# Tuning a minibinder against a DUF5915 domain-containing protein

The target is a DUF5915 domain-containing protein from Actinomycetes, and the sequence here may be just one of its domains.

Target sequence: MASEAGATLALDLDLTPELRRAGLARDAIRLIQETRKNSGLEATDRIRLRYQPHREEAARALVEHRTLVADEVLATDCAEGTPTWPDAESFTDEPLGLTFGSAAHEVLAPGPERAPG

The starting minibinder, 83 residues long: GVTVTLRKDGDMYIATIIQIDKNGKKKEVDLNVEPPPEIKDEDDIIKYIMTKIAKSLSRNFGFDEERIKMKYDSKKKKFEVRN

The two are predicted to dock like this:
Amino acid sequence: MASEAGATLALDLDLTPELRRAGLARDAIRLIQETRKNSGLEATDRIRLRYQPHREEAARALVEHRTLVADEVLATDCAEGTPTWPDAESFTDEPLGLTFGSAAHEVLAPGPERAPG
Amino acid sequence: GVTVTLRKDGDMYIATIIQIDKNGKKKEVDLNVEPPPEIKDEDDIIKYIMTKIAKSLSRNFGFDEERIKMKYDSKKKKFEVRN
């Protein structure tokens, strides 16, 4: 509670929608990083990632912050959808409204243009 | 308790593992399994899937992989899991 001299401006805790969505993206990063650790990945291991938002706010957050999320969790292939890779595991977090699935990424082709040999 | 169910989606099997802990908190993991094409026998396919489920139980739910016992009920599409 603020003093009477500056009581109305002591602290404004209301977040703008943009700040709330940025916070959701950070929460997603933390959850994915915990999953990486539980799967035994090293800090520098890269993954492939698919995500399915189940709430509108989470969906908008990932549209706005997909690059940040991918960079922070070292996802070289990150898109909305369901993982189709063998051995992929998908985790659902109900509070965040997000399902994500990942698999370790074999660094053989950074894009579709590479031809095996 | 752990509940493990199995479904097939094309050539992929998907095992869904659900645990509700002592505090009522739910944890759910879906595991993709694609058996090698040389495994044709359905019992061998199920055994292959069981090895993958056991690893996921160990990684994500803290089970001791060496103590896990599983039986598969093909009519219910469920695995009975004992630790």

The site centers on a target strand running from D87 to T92, with the P83 to P86 loop leading into it. The binder's third strand pairs with this strand, and its first helix lies alongside. All structures are computed, and each outcome reflects a computer's rating of the interface rather than a measurement.

Each mutant makes its replacements in the running best, initially the starting design, and is compared with it.

## 1. K26N

Does K26N bring a gain, a loss or no change? A large predicted loss. K26, on the binder's third strand, only grazes target E94, yet the mutant cannot be placed reliably. Losing a positive charge near that glutamate may matter, but so faint a contact hardly explains the drop.

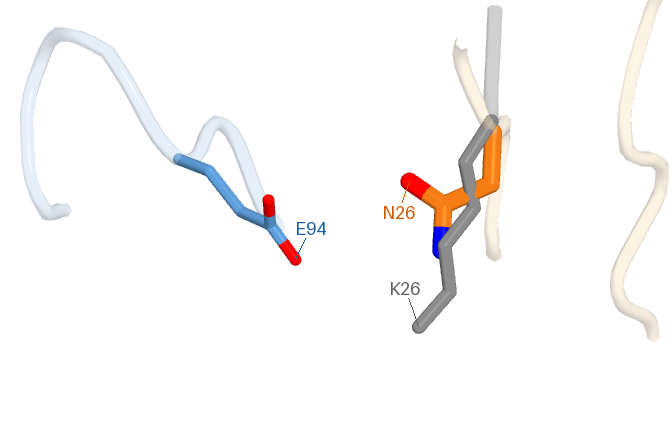
K26N beside target E94, overlaid on the earlier pose, with the old side chain gray, the new one orange and target residues blue. Throughout, dashed lines are the polar contacts of just the one model drawn; some don't hold up in repeat predictions, and the text doesn't count them.

## 2. M12Q and E34R

Would M12Q with E34R give us a better binder? No, a much worse one is predicted. Binder M12, on the second strand, and E34, in a loop, both rest against target P86. The mutant has no trustworthy pose, and either replacement could be responsible.

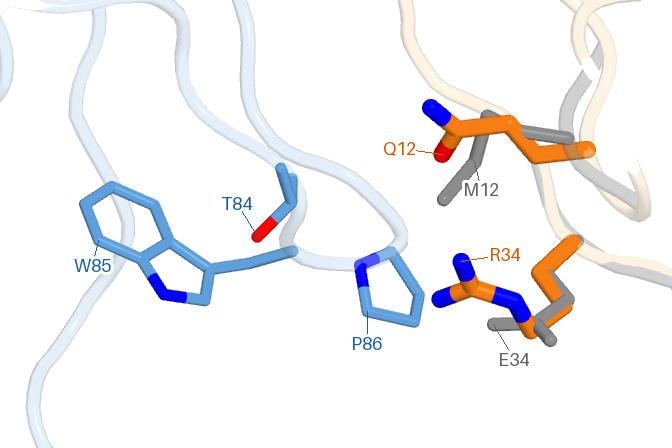
M12Q and E34R overlaid on the earlier pose near target T84, W85 and P86.

## 3. D30N

Is the effect of D30N on affinity positive, negative or null? Essentially null, as modelled. This third-strand position hydrogen-bonds to target S90 backbone to backbone, which asparagine does just as aspartate did. The starting design stays.

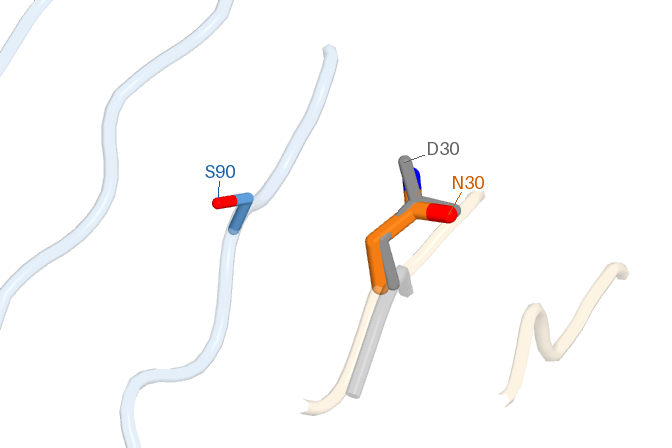
D30N beside target S90.

## 4. D30Y and N32R

Is the D30Y and N32R mutant predicted to bind more strongly? No, far more weakly, and its placement is uncertain. Both original residues pair with the target strand, and binder N32 also uses its side chain to hydrogen-bond to the backbone of target P83 and W85. Long arginine may fit poorly there, though the replacements cannot be judged separately.

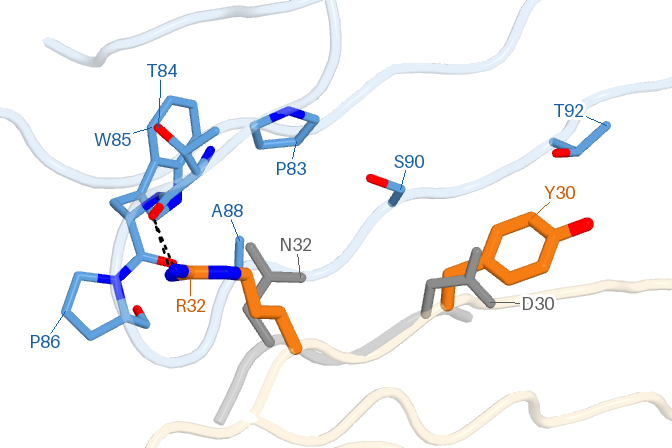
D30Y and N32R near target P83 to P86, A88, S90 and T92.

## 5. S56W

Would S56W leave binding unaffected? No, predicted binding drops sharply. S56, on the binder's first helix, hydrogen-bonds to target E89. Tryptophan trades that small hydroxyl for a bulky ring, probably spoiling the bond, and no convincing complex emerges.

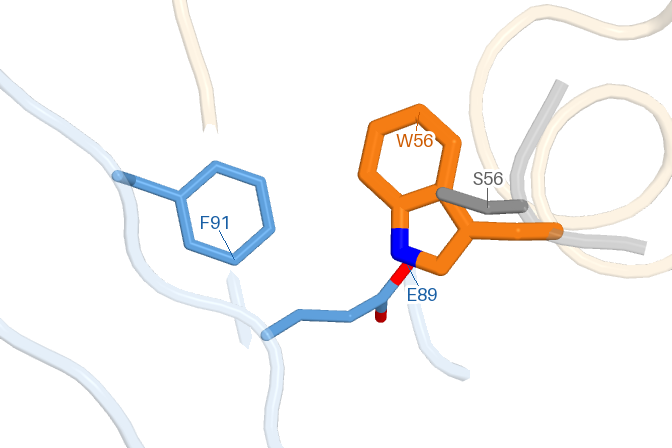
S56W overlaid on the earlier pose near target E89 and F91.

## 6. N32P

Does N32P reduce affinity? Yes, computed affinity falls. The binder shifts to a different pose in which position 32 has no lasting contact with the target. Proline lacks both asparagine's side-chain amide and the backbone NH used in strand pairing, which likely explains it.

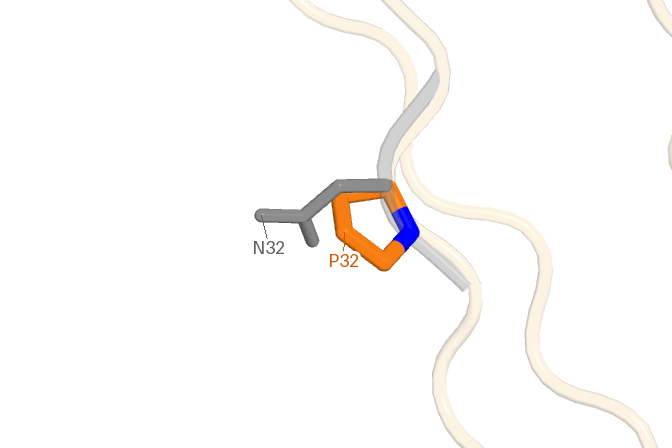
N32P, with the old binder overlaid on the new pose and no target residue near enough to draw.

## 7. M50Q

Is M50Q a gain, a loss or neither? A predicted gain, making this the running best. Neither methionine nor the more polar glutamine at this first-helix position touches the target consistently, so the contacts offer no explanation.

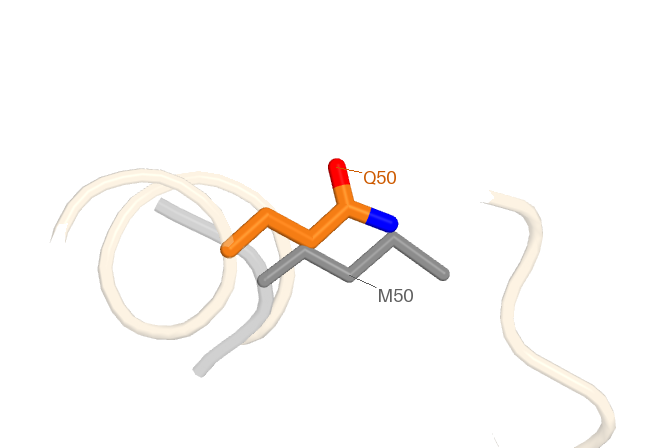
M50Q, with no target residue near enough to draw.

## 8. K52Y

Would K52Y make a better binder? No, the prediction is much worse. K52, on the binder's first helix, forms a salt bridge with target D87. Tyrosine still leans against the aspartate, but a neutral ring seems a poor substitute for a positive charge.

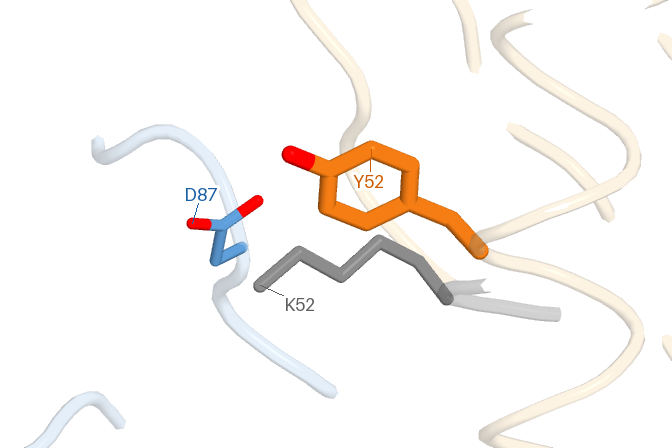
K52Y beside target D87.

## 9. N60H

Which way does N60H move affinity, if at all? Upward in the prediction, so it joins M50Q in the running best. Binder N60, on the first helix, hydrogen-bonds to target E89 and touches F91. Histidine keeps those contacts and also reaches N38 and S39 on a target helix. The ring's broader reach apparently outweighs the accompanying loss of binder R59's salt bridge with target E89.

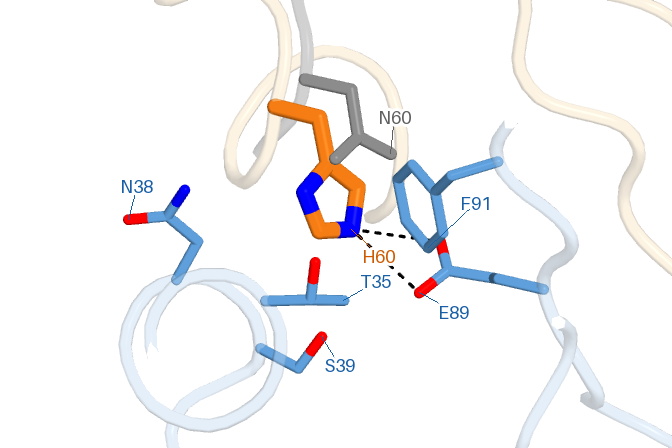
N60H among target T35, N38, S39, E89 and F91.

## 10. S56G

Is the S56G mutant expected to bind more strongly? No, much more weakly. The hydrogen bond to target E89 disappears, and a new contact between binder M12 and target T84 does not compensate. Both larger and smaller replacements fare badly, suggesting that serine's hydroxyl matters. Glycine may also loosen the helix.

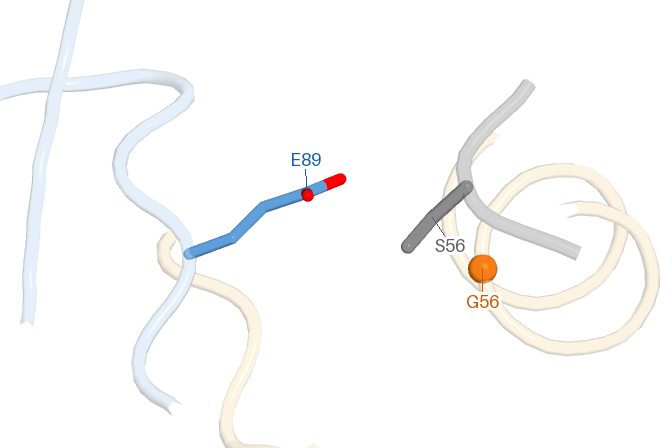
S56G beside target E89.

## 11. D30Y and E34S

Is it true that D30Y with E34S leaves binding unchanged? No, modelled binding drops. Tyrosine keeps the backbone bond to target S90 and adds contact there. However, the short serine only brushes target P86, and binder M12 loses that proline too. Leaving P86 less covered is a plausible cause, though neither replacement is isolated.

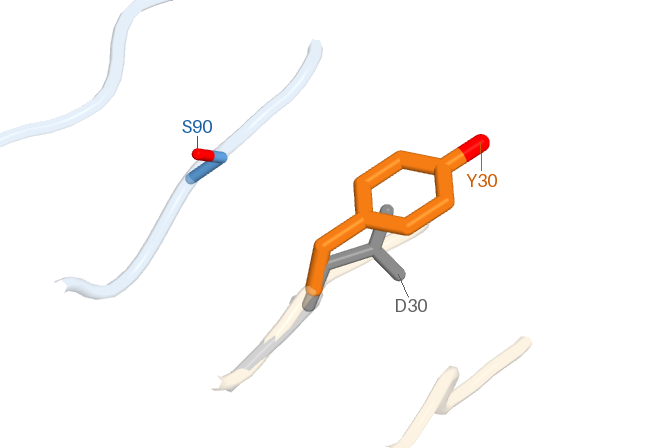
D30Y beside target S90.

## 12. E28T

Does E28T lower affinity? No, predicted affinity rises, and the running best takes on T28. This third-strand position skims target S90, F91 and T92 both before and after, so contacts do not account for the gain. Threonine's preference for strands may help, as may removing a negative charge near an acidic target.

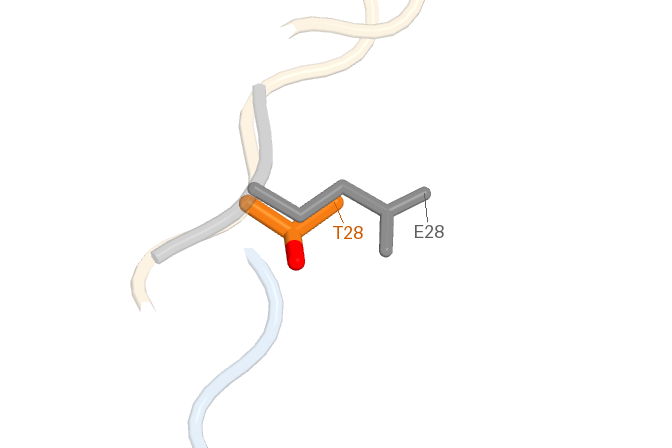
E28T, with no target residue near enough to draw.

## 13. M12F

Does M12F gain, lose or change nothing? It loses, by prediction. Methionine lies against target P86, whereas phenylalanine leaves it and only grazes T84. Binder V29 picks up contact with target E89, but overall the flexible methionine seems to suit this loop better than a rigid ring.

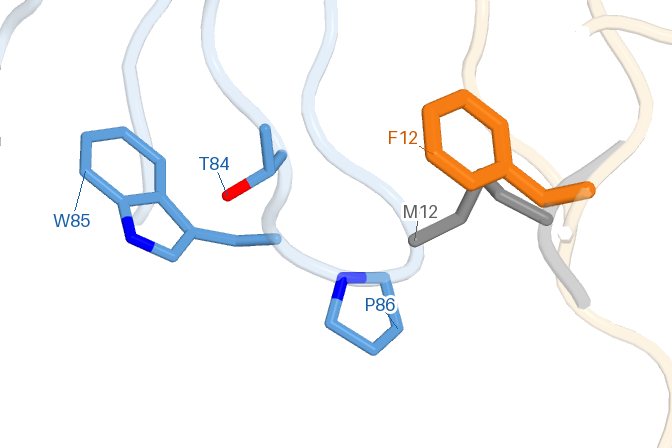
M12F near target T84, W85 and P86.

## 14. N32F

Would we get a better binder from N32F? No, a far worse one is expected. Phenylalanine preserves backbone pairing with target D87 and A88 and touches T82, P83, A88 and S90. It cannot make asparagine's hydrogen bonds to the target's P83 and W85 backbone, and these appear to be worth more than the new packing.

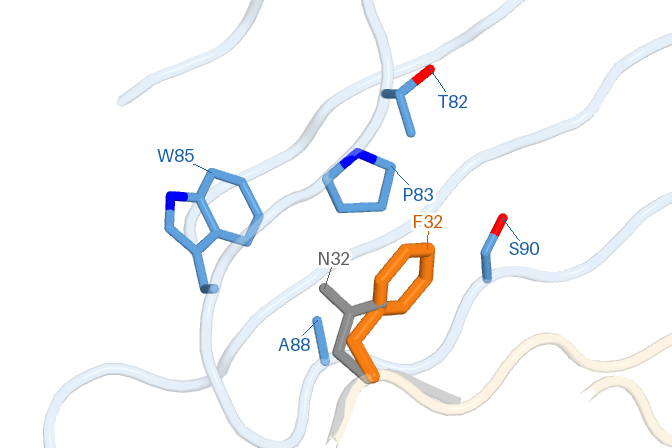
N32F, with the old binder overlaid on the new pose, near target T82, P83, W85, A88 and S90.

## 15. N32H

Is the effect of N32H positive, negative or null? Strongly negative, as computed. Histidine is polar and keeps the strand pairing, yet it too misses the hydrogen bonds to the target loop. Binder V29 gains target E89, but M12 and E34 lose target P86, and R59 loses its contact with target S39. Asparagine's precise shape seems to count as well as its polarity.

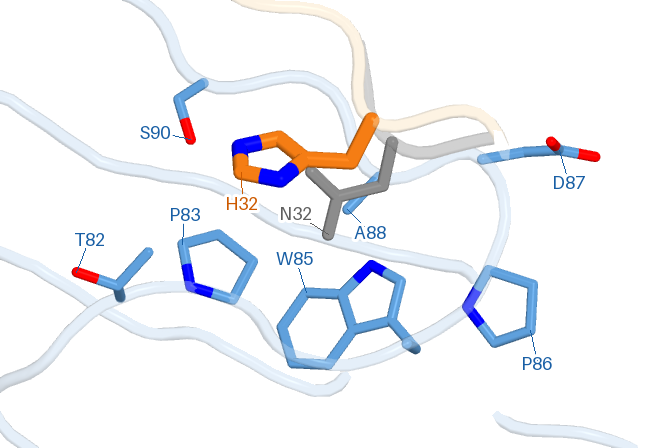
N32H near target T82, P83, W85 to A88 and S90.

## 16. V29L and R59Q

Is the V29L and R59Q mutant predicted to bind more strongly? Yes, and both replacements enter the running best. On the binder's third strand, valine touches target F91, while the longer leucine also reaches E89. On its first helix, glutamine keeps arginine's contact with target S39 and adds a hydrogen bond to that residue's backbone. Either or both could supply the gain.

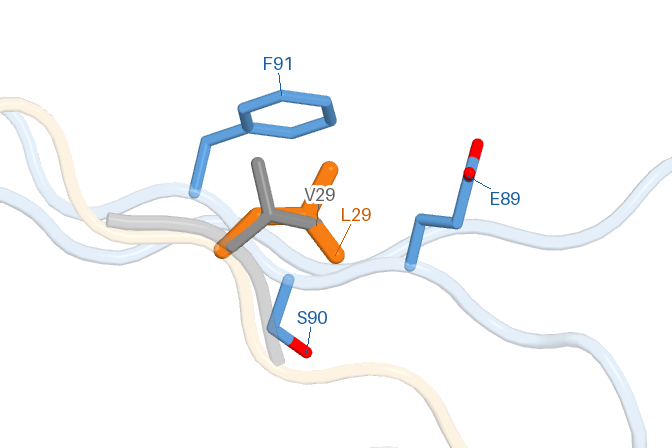
V29L near target E89, S90 and F91.

## 17. K52Y

Would K52Y leave binding unaffected in this updated design? No, predicted binding again falls steeply. The salt bridge gives way to a glancing touch on target D87. Binder L31 also loses D87, and Q59 loses its bond to target S39. The repeat strengthens the case that lysine's charge matters.

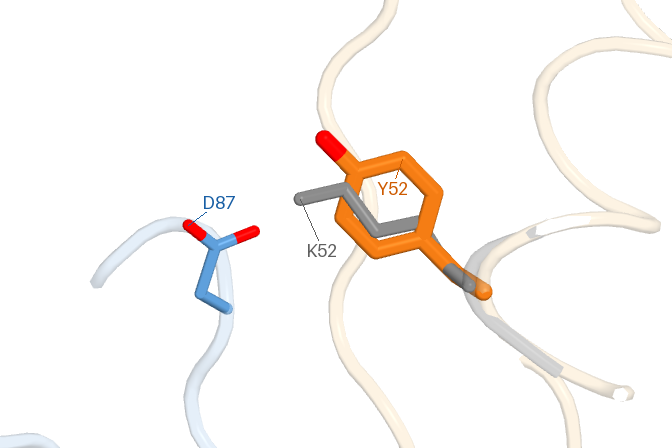
K52Y next to target D87.

## 18. N32Y and E34P

Do N32Y and E34P together reduce affinity? Yes, modelled affinity falls a long way. Proline maintains contact with target P86, though binder M12 loses it. Tyrosine keeps the strand pairing and touches target A88 and S90, but lacks the hydrogen bonds to the loop. A new salt bridge from binder K26 to target E94 and added contact between binder K52 and target D87 do not make up the difference. Earlier mutants point to N32Y, although E34P may contribute.

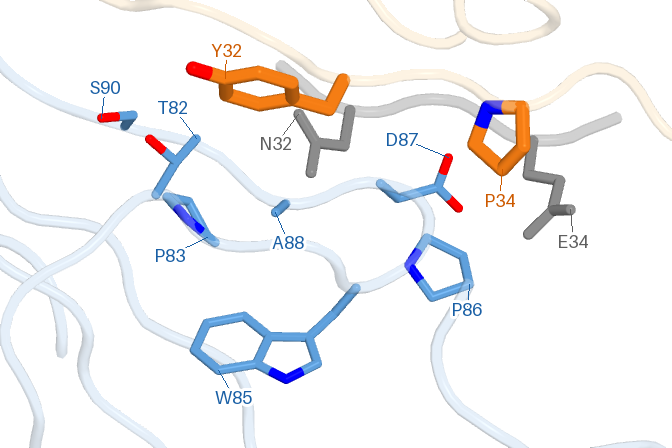
N32Y and E34P near target T82, P83, W85 to A88 and S90.

## What this target wants

The best design overall is mutant 16, carrying E28T, V29L, M50Q, R59Q and N60H. It is predicted to bind far better than the start, with a confidently modelled interface.

Final sequence: GVTVTLRKDGDMYIATIIQIDKNGKKKTLDLNVEPPPEIKDEDDIIKYIQTKIAKSLSQHFGFDEERIKMKYDSKKKKFEVRN

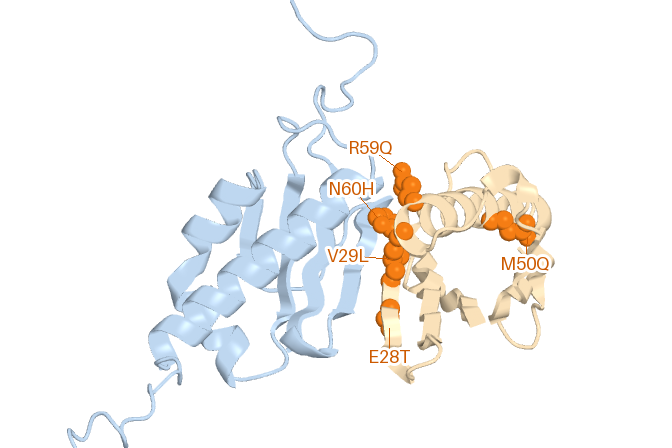
The final complex, with the target pale blue, the binder pale orange and the replaced side chains as orange spheres.

The predictions favor a binder strand that pairs with the target's: T28 with target T92, D30 with S90, and N32 with D87 and A88. Position 30 accepts aspartate or asparagine. Position 32 is the demanding one, where only asparagine, of the residues tried, hydrogen-bonds to the target loop's backbone. Around it, binder M12 and E34 cover target P86, while L29 and L31 provide hydrophobic packing along the target strand.

On the binder's helix, the predictions favor a positive K52 for target D87, a small S56 hydroxyl for target E89, and an H60 ring spanning target N38, S39, E89 and F91. Polar Q59, introduced together with L29, bonds to target S39. Binder Q50 and K26 are also worth keeping, although their contacts do not say why.

They disfavor proline or bulky rings at binder position 32, aromatic replacements at 12, 52 and 56, and glycine at 56. Above all, avoid trading a well-placed hydrogen bond or salt bridge for bulk.